Engineer: The target is an EF-hand domain-containing protein: MPAAWTDKDERMYDHVKDSELDRGRSEDRAEEIAGRTVNKHRREEGRTPNKTTQGTGNPTSSLEDRTKDELYNRAKELDIDGRSKMTKEELIDAIRDRQ

The starting binder is an antibody Fv: VH: QITLKESGPTLVKPTQTLTLTCTVSGFSLTEYAVNWIRQPPGKALEWLGVIGPKGIELYNAAFMSRLTITKDNSKNQVVLTMNNMDPVDTATYYCARLFIVNKSDSFDYWGQGTLVTVSS VL: DIQMTQSPSSLSASVGDRVTITCKASQDISKYLAWYQQKPGKAPKLLIYDASSRYTGVPDRFSGSGYGTDFTFTISSLQPEDIATYFCQQEYSATITFGQGTKLEIK

The two are predicted to dock like this:
Amino acid sequence: MPAAWTDKDERMYDHVKDSELDRGRSEDRAEEIAGRTVNKHRREEGRTPNKTTQGTGNPTSSLEDRTKDELYNRAKELDIDGRSKMTKEELIDAIRDRQ
Amino acid sequence: QITLKESGPTLVKPTQTLTLTCTVSGFSLTEYAVNWIRQPPGKALEWLGVIGPKGIELYNAAFMSRLTITKDNSKNQVVLTMNNMDPVDTATYYCARLFIVNKSDSFDYWGQGTLVTVSS
Amino acid sequence: DIQMTQSPSSLSASVGDRVTITCKASQDISKYLAWYQQKPGKAPKLLIYDASSRYTGVPDRFSGSGYGTDFTFTISSLQPEDIATYFCQQEYSATITFGQGTKLEIK
């Protein structure tokens, strides 16, 4: 789990993962979907009109805050070639170019 | 033979609660997830939610405050409950079986659908 | 909230024609896209999953391609029984969304 995830983010991840597993997805696929769901939700919260009232713990959980393994998995979702040989910074740049 | 059939009222008034029952045959609710999907007249299909073999539900965020999906495995029934109906909720409602094998999701069997009209 | 936009909304073609329909996603969905056929008064039928894989029993004339945001569905030689509405579905996120459909008619 990234250090910036709240308890609410972790509960969302677990619930989505459990639902996807229950549907019959593989663990890897369920983890990918759950991670994307939480990260999408965190980005949407970071765009709320009242960011100043939410200023504690700014929800701009940037790609820089993620582990290299998380970035690698995102790059794999995006089908980015050469991802296994990239540094963390290279993965971040490649992901941003594709998003 | 695998079948799903939606049943319930075809006319509800605004603010009322809709309850639809999906009765399944030819497969076990302990093995397959069942989804509720609706299609407003002339518009795209909208996914409402899913209940899996272990009874874990997930809902479309747009509806989750009004929506409950439950099931009874022994009766082969999946039940959709949707509160506070509005005329914009007029649609054909489908239940559909989710089948995932190795590669992708598919809705391989659907019910025939039931038209629910919400009007005064 | 991934929006799926199809083009065209309707089209007419002759038997034997090559028919092409496109689907655009509001964000990158990788290969996680399916195509369905829905005939009037009937539930949808799955044709293509993972953008390009044909579901079991689906005739070879149906194919799909694409990755990311732009996807194409093709009928290589239109048959009379292909009159239907065709639509795409993303399965990238836990919340499933569908395209608005393309109504296909035969001249």
């Amino acid at each position: 789990m990234p250090a910036a995830w709240t308890d609410k983010d972790e509960r969302m991840y677990d619930h989505v993962k459990d639902s996807e597993l229950d549907r019959g997805r593989s663990e890897d696929r369920a983890e990918e979907i759950a991670g994307r769901t939480v990260n999408k939700h965190r980005r949407e919260e970071g765009r709320t009109p009242n960011k100043t009232t939410q200023g504690t713990g700014n929800p701009t959980s940037s790609l820089e805050d993620r582990t290299k393994d998380e970035l690698y998995n995102r790059a794999k979702e995006l089908d980015i070639d050469g991802r296994s040989k990239m540094t963390k910074e290279e993965l971040i740049d490649a992901i941003r170019d594709r998003q | 033979q695998i079948t799903l059939k939606e049943s319930g009222p075809t006319l509800v008034k605004p603010t009322q609660t809709l309850t639809l029952t999906c009765t399944v045959s030819g497969f076990s609710l302990t093995e397959y997830a069942v989804n509720w999907i609706r299609q407003p007249p002339g518009k795209a299909l909208e996914w409402l939610g899913v209940i899996g073999p272990k009874g874990i539900e997930l809902y479309n965020a747009a509806f989750m405050s009004r929506l409950t999906i439950t099931k009874d495995n022994s009766k082969n029934q999946v039940v959709l409950t949707m509160n506070n109906m509005d005329p914009v909720d007029t649609a054909t409602y489908y239940c559909a079986r989710l089948f995932i094998v190795n590669k992708s999701d598919s809705f391989d069997y659907w019910g025939q659908g039931t038209l629910v009209t919400v009007s005064s | 909230d991934i929006q799926m936009t199809q083009s065209p909304s309707s089209l007419s073609a002759s038997v034997g024609d090559r028919v092409t329909i496109t689907c655009k996603a509001s964000q990158d969905i990788s290969k996680y896209l399916a195509w369905y056929q829905q005939k009037p008064g009937k539930a949808p039928k799955l044709l293509i999953y993972d953008a390009s894989s044909r579901y079991t029993g689906v005739p070879d004339r149906f194919s799909g391609s694409g990755y990311g945001t732009d996807f194409t569905f093709t009928i290589s030689s239109l048959q009379p029984e292909d009159i239907a509405t065709y639509f795409c579905q993303q399965e990238y996120s836990a919340t499933i969304t569908f395209g608005q459909g393309t109504k296909l008619e035969i001249k």

Where is the site?

Analyst: It runs from His15 to Lys40, across arginine-rich helical segments and the Gly24 to Ser26 loop. Numbering is sequential along each chain; binder residues carry VH or VL, and unmarked residues are the target's. All structures and outcomes are computed, not measured.

Engineer: What do VH Ile56Trp, VL Ser30Asn and VL Tyr92Gly do?

Analyst: The start cannot be placed reliably, so its contacts are unknown. The variant underperforms it in silico and is also uncertainly placed, leaving no structural explanation. The start remains the baseline.

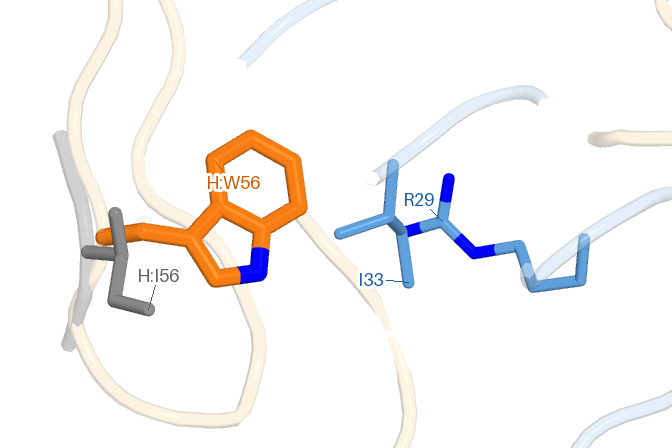
VH Ile56Trp is overlaid near Arg29 and Ile33, with the old side chain gray, the new orange and target residues blue. Here and below, any dashes link polar atoms that lie close in one sampled model; a bond that most other predictions lack is treated as absent in the text.

Engineer: And VH Leu98Phe?

Analyst: The leucine's contacts are likewise unknown. This substitution outperforms the start and becomes the baseline. The phenylalanine makes no consistent target contact, so its effect may be indirect.

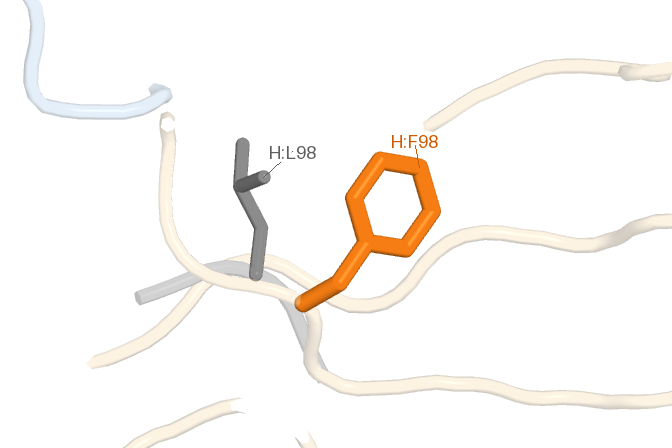
VH Leu98Phe is overlaid, with no target residue close enough to draw.

Engineer: What about VH Phe98Asp with VL Glu91Asp?

Analyst: VH Phe98 lacks a steady partner, while VL Glu91 has backbone hydrogen bonds with Arg25 and Arg29 and a salt bridge to Arg25. The pair outperforms the baseline and is kept. The pose shifts, VL Asp91 retains those contacts, and VH Asp98 and VH Asp105 form salt bridges to Arg23. Hydrogen bonds newly link VH Asn35 to Arg23 and VH Lys103 to Arg25. Negative charge around Arg23 probably helps, though neither substitution is isolated.

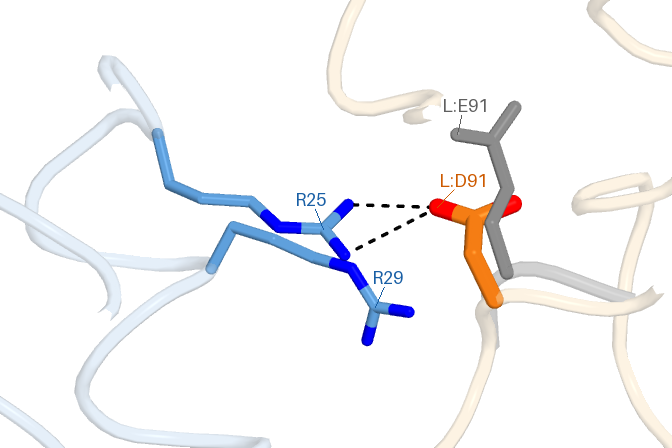
VL Glu91Asp is overlaid beside Arg25 and Arg29.

Engineer: How do VH Val50Met, VH Ser104Gly, VH Asp105Glu and VL Tyr32Trp fare?

Analyst: VH Val50 rests against Arg23, VH Ser104 grazes Arg25, VH Asp105 pairs with both, and VL Tyr32 lies against Arg29. The variant underperforms by a wide margin. Its placement becomes unreliable, and no single cause can be assigned.

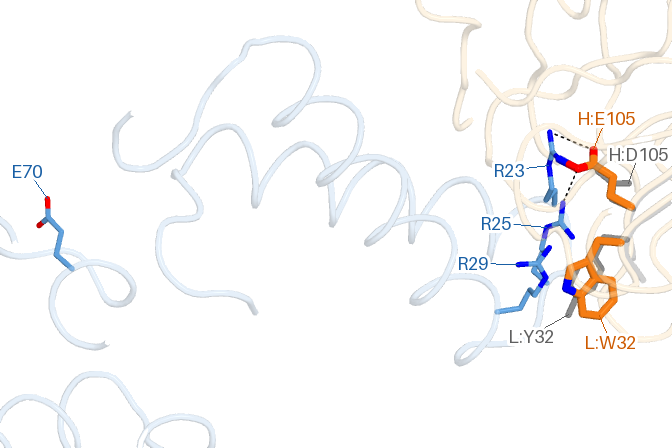
VH Asp105Glu and VL Tyr32Trp appear with Arg23, Arg25 and Arg29.

Engineer: And VH Val50Trp alone?

Analyst: Replacing this valine beside Arg23 makes the design underperform heavily in silico. Tryptophan reaches Ser19 and Glu20 as well as Arg23, but its bulk probably crowds the space where the arginine meets its acidic partners.

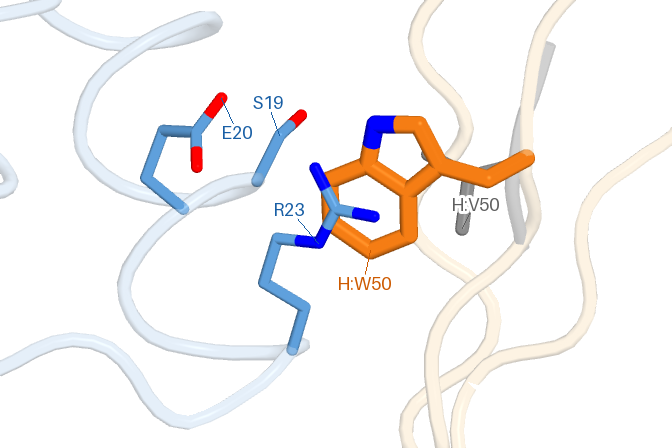
VH Val50Trp appears with Ser19, Glu20 and Arg23.

Engineer: What about VH Ile56Leu and VH Leu58Phe?

Analyst: VH Ile56 lies along Asp18, Ser19 and Asp22, with a backbone hydrogen bond to Asp22, and VH Leu58 touches Ser19. This round underperforms. VH Leu56 preserves the contacts, while VH Phe58 moves onto His15 and Val16. Either new shape may fit the helix less well.

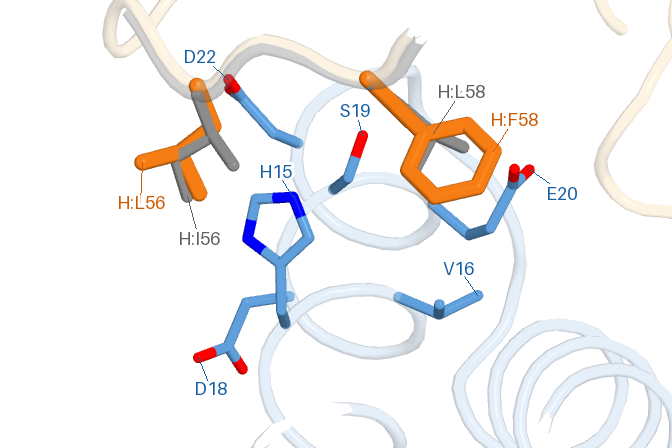
VH Ile56Leu and VH Leu58Phe appear with His15, Val16, Ser19 and Asp22.

Engineer: What does VL Tyr92Val do?

Analyst: The tyrosine leans on and hydrogen-bonds to Arg36, and has a backbone hydrogen bond with Arg29. Valine underperforms it. Contact with Arg36 survives but those bonds vanish, as does VL Asp91's backbone bond with Arg25. Gains elsewhere, including a VL Asp91 salt bridge to Arg29, apparently cannot compensate for losing the ring.

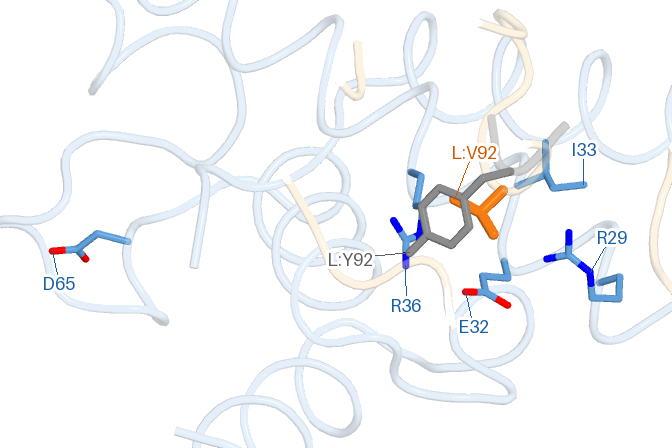
VL Tyr92Val appears with Arg29, Glu32, Ile33 and Arg36.

Engineer: And VH Ile56Tyr, VH Lys103Gln, VH Ser104Trp and VH Asp105Trp?

Analyst: VH Ile56 covers the helix around Ser19, VH Lys103 contacts Arg25 and Arg29, VH Ser104 skims Arg25, and VH Asp105 pairs with Arg23 and Arg25. The combination underperforms severely, with no dependable pose. Adjacent tryptophans may overcrowd CDR-H3, but their effect is not isolated.

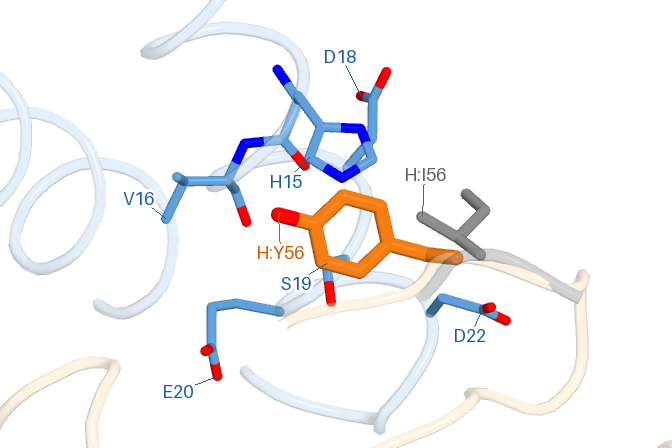
VH Ile56Tyr is overlaid on the earlier pose near Asp18, Ser19 and Asp22.

Engineer: How about VH Glu57Leu?

Analyst: The glutamate has a backbone hydrogen bond with His15. Leucine underperforms in silico. That bond persists, so the contacts do not explain why.

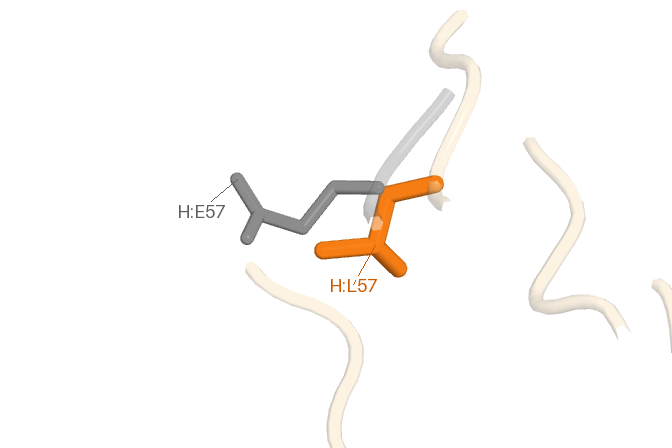
VH Glu57Leu is shown with no target residue close enough to draw.

Engineer: And VL Asp91Asn?

Analyst: This CDR-L3 aspartate makes a salt bridge to Arg25 and backbone bonds with Arg25 and Arg29. The baseline outperforms the variant. Asparagine, similar in size but neutral, keeps the backbone bonds and loses the salt bridge, suggesting that the charge matters.

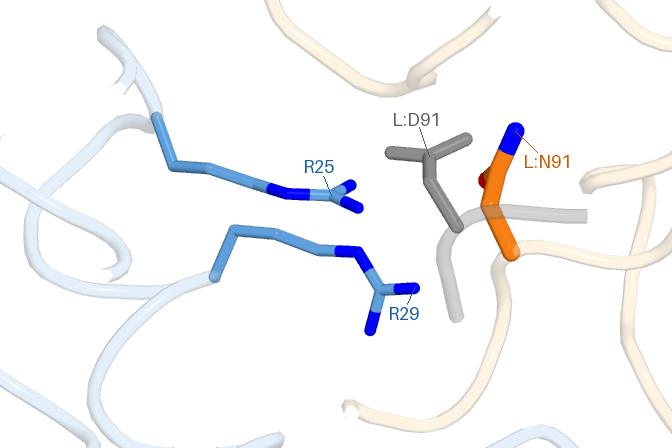
VL Asp91Asn appears with Arg25 and Arg29.

Engineer: What do VH Asn35Asp, VH Asp105Ile and VL Ile96Gln do?

Analyst: VH Asn35 hydrogen-bonds to Arg23, VH Asp105 pairs with Arg23 and Arg25, and VL Ile96 brushes Arg23. Together the substitutions outperform the baseline and replace it. VH Asp35 forms a salt bridge to Arg23, VH Ile105 lies against both arginines, and VL Gln96 only grazes them. Arg25 gains contact with VH Ile100 but loses its backbone bond with VL Asp91. Plausibly, Arg23 suits acids at its charged tip and nonpolar cover alongside.

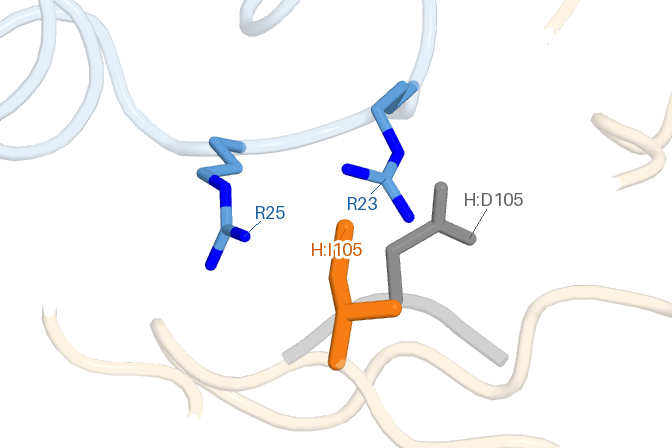
VH Asp105Ile appears with Arg23 and Arg25.

Engineer: What about VH Asp98Leu, VH Ile100Phe, VH Ile105Asn and VL Tyr92Asn?

Analyst: VH Asp98 pairs with Arg23, VH Ile100 touches Gly24 and Arg25, VH Ile105 covers Arg23 and Arg25, and VL Tyr92 engages Arg29 and Arg36. This round underperforms. In a shifted pose, Arg23 loses that salt bridge and its cover from VH position 105. VH Phe100 and VL Asn92 keep their predecessors' partners. New hydrogen bonds from VL Ala94 and VL Gln96 to Arg23 seem not to offset the losses.

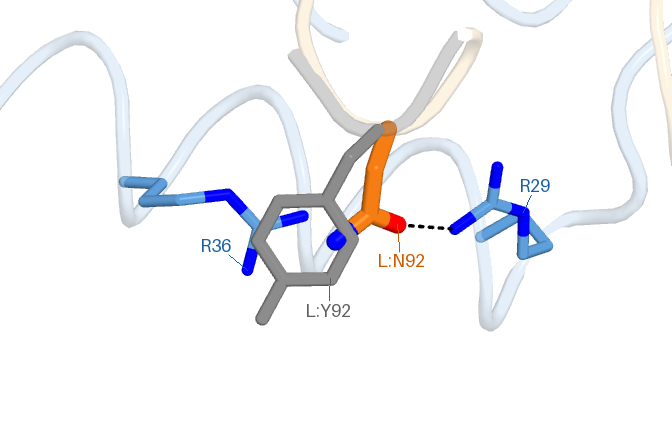
VL Tyr92Asn is overlaid beside Arg29 and Arg36.

Engineer: And VH Gly52Pro?

Analyst: The glycine scarcely reaches Asp22. Proline roughly ties with the baseline and is not kept. It presses against Asp22 and Arg23, and neighboring backbone bonds form, but VH Leu58 leaves Ser19, so the effects may cancel.

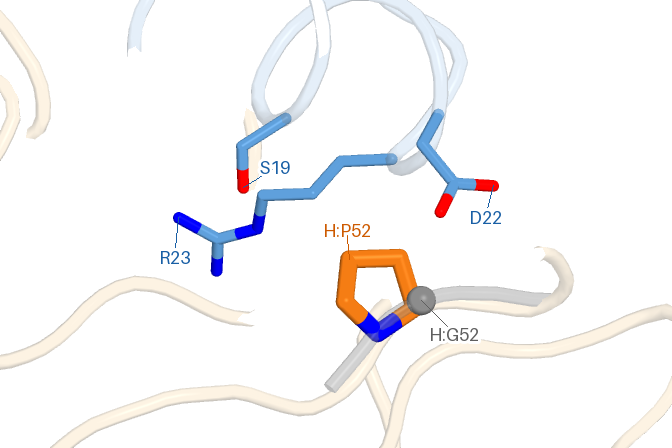
VH Gly52Pro appears with Ser19, Asp22 and Arg23.

Engineer: How do VH Asp35Tyr, VH Pro53Tyr, VL Asp91Glu and VL Tyr92Trp fare?

Analyst: VH Asp35 pairs with Arg23, VH Pro53 touches Asp22, VL Asp91 engages Arg25 and Arg29, and VL Tyr92 meets Arg29 and Arg36. The variant underperforms sharply and cannot be placed with confidence. Every side chain grows, so crowding is possible.

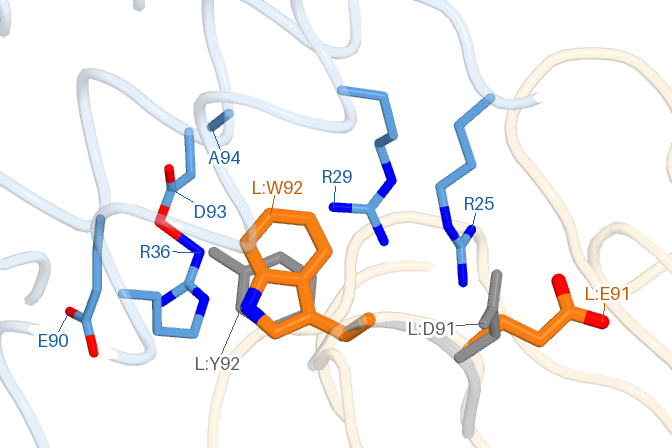
VL Tyr92Trp and VL Asp91Glu are overlaid on the earlier pose near Arg25, Arg29 and Arg36.

Engineer: And VH Lys103Asp, VH Ile105Val, VL Tyr92Phe and VL Gln96Ile?

Analyst: VH Lys103 pairs with Asp28 and contacts Arg25 and Arg29. VH Ile105 covers Arg23 and Arg25, VL Gln96 brushes them, and VL Tyr92 bonds with Arg29 and Arg36. The set outperforms in silico and becomes the baseline.

The pose shifts, and VH Asp103 hydrogen-bonds to Ser26's side chain and backbone. VH Val105 keeps its predecessor's contacts, VL Ile96 grazes Arg23, and VL Phe92 lies against Arg29 and Arg36 without the Arg36 hydrogen bond. VH Ala33 and VH Ile100 also close in on Arg23. An acid probably suits this arginine-flanked loop better than lysine, though no substitution can take sole credit.

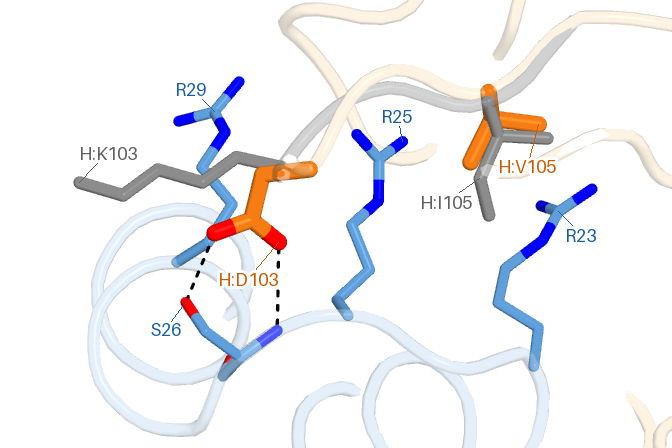
VH Lys103Asp and VH Ile105Val are overlaid near Arg23, Arg25, Ser26 and Arg29.

Engineer: What about VH Ile56Tyr with VH Leu58Asn?

Analyst: VH Ile56 spans Asp18, Ser19 and Asp22, and VH Leu58 touches Val16 and Ser19. The pair comes out about level, so the baseline stands. Tyrosine preserves the contacts, while asparagine only skims the helix, suggesting some tolerance here.

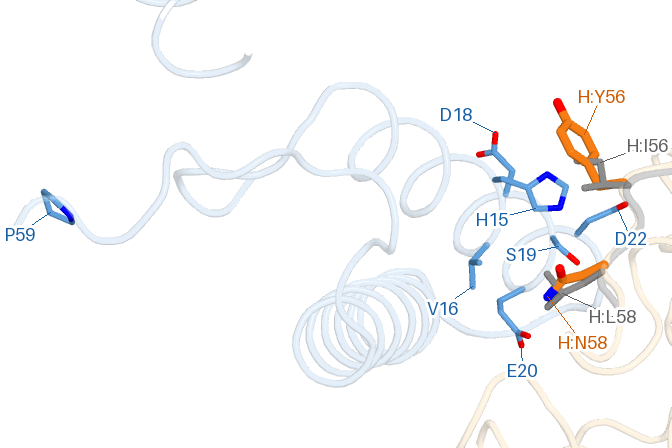
VH Ile56Tyr and VH Leu58Asn appear with Val16, Asp18, Ser19 and Asp22.

Engineer: And VH Asp35Trp with VH Glu57Ile?

Analyst: VH Asp35 pairs with Arg23, and VH Glu57 has its backbone bond with His15. The variant underperforms. That bond survives, but the pose shifts and Arg23, now against tryptophan, loses its salt bridges to VH positions 35 and 98. Disrupting this acidic pocket is the likelier cause, though not isolated.

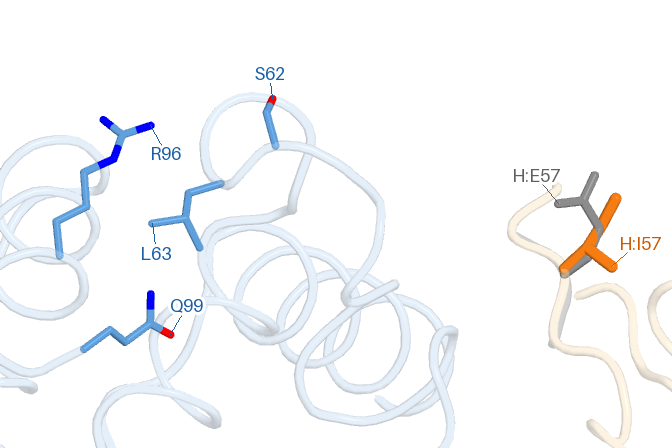
VH Glu57Ile appears with the target's Ser62, Leu63, Arg96 and Gln99.

Engineer: Which design is best overall?

Analyst: It is the one carrying VH Asn35Asp, VH Leu98Asp, VH Lys103Asp, VH Asp105Val, VL Glu91Asp and VL Tyr92Phe. It far outperforms the start in silico, with a confidently predicted interface: VH: QITLKESGPTLVKPTQTLTLTCTVSGFSLTEYAVDWIRQPPGKALEWLGVIGPKGIELYNAAFMSRLTITKDNSKNQVVLTMNNMDPVDTATYYCARDFIVNDSVSFDYWGQGTLVTVSS VL: DIQMTQSPSSLSASVGDRVTITCKASQDISKYLAWYQQKPGKAPKLLIYDASSRYTGVPDRFSGSGYGTDFTFTISSLQPEDIATYFCQQDFSATITFGQGTKLEIK

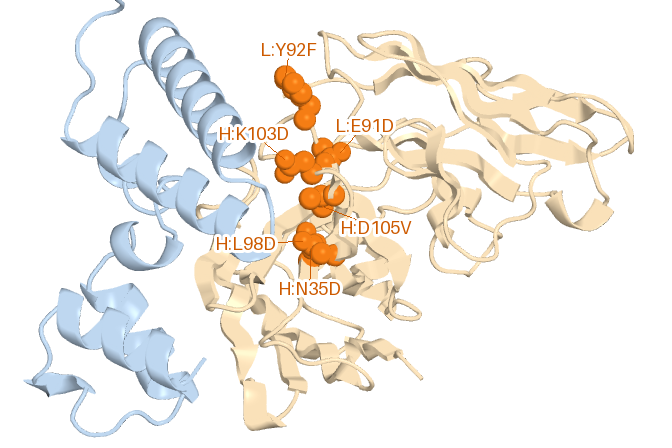
The whole complex shows the target in pale blue, the binder in pale orange and side chains differing from the start as orange spheres.

Engineer: What does this target want from a binder?

Analyst: The predictions favor short acids and compact nonpolar side chains around its arginines. Arg23 takes aspartates at VH 35 and 98, enclosed by VH Ala33, VH Val50, VH Ile100 and VH Val105. Arg25 favors a negative charge at VL 91, and Ser26 hydrogen-bonds with VH Asp103. The rings of VL Tyr32 and VL Phe92 cover Arg29, with the latter reaching Arg36. CDR-H2 follows the helix from His15 to Asp22 through backbone bonds and close packing.

The predictions disfavor tryptophan at VH 50, leucine at VH 57, asparagine at VL 91 and valine at VL 92. Combined substitutions also caution against large aromatics at VH 35, 104 and 105.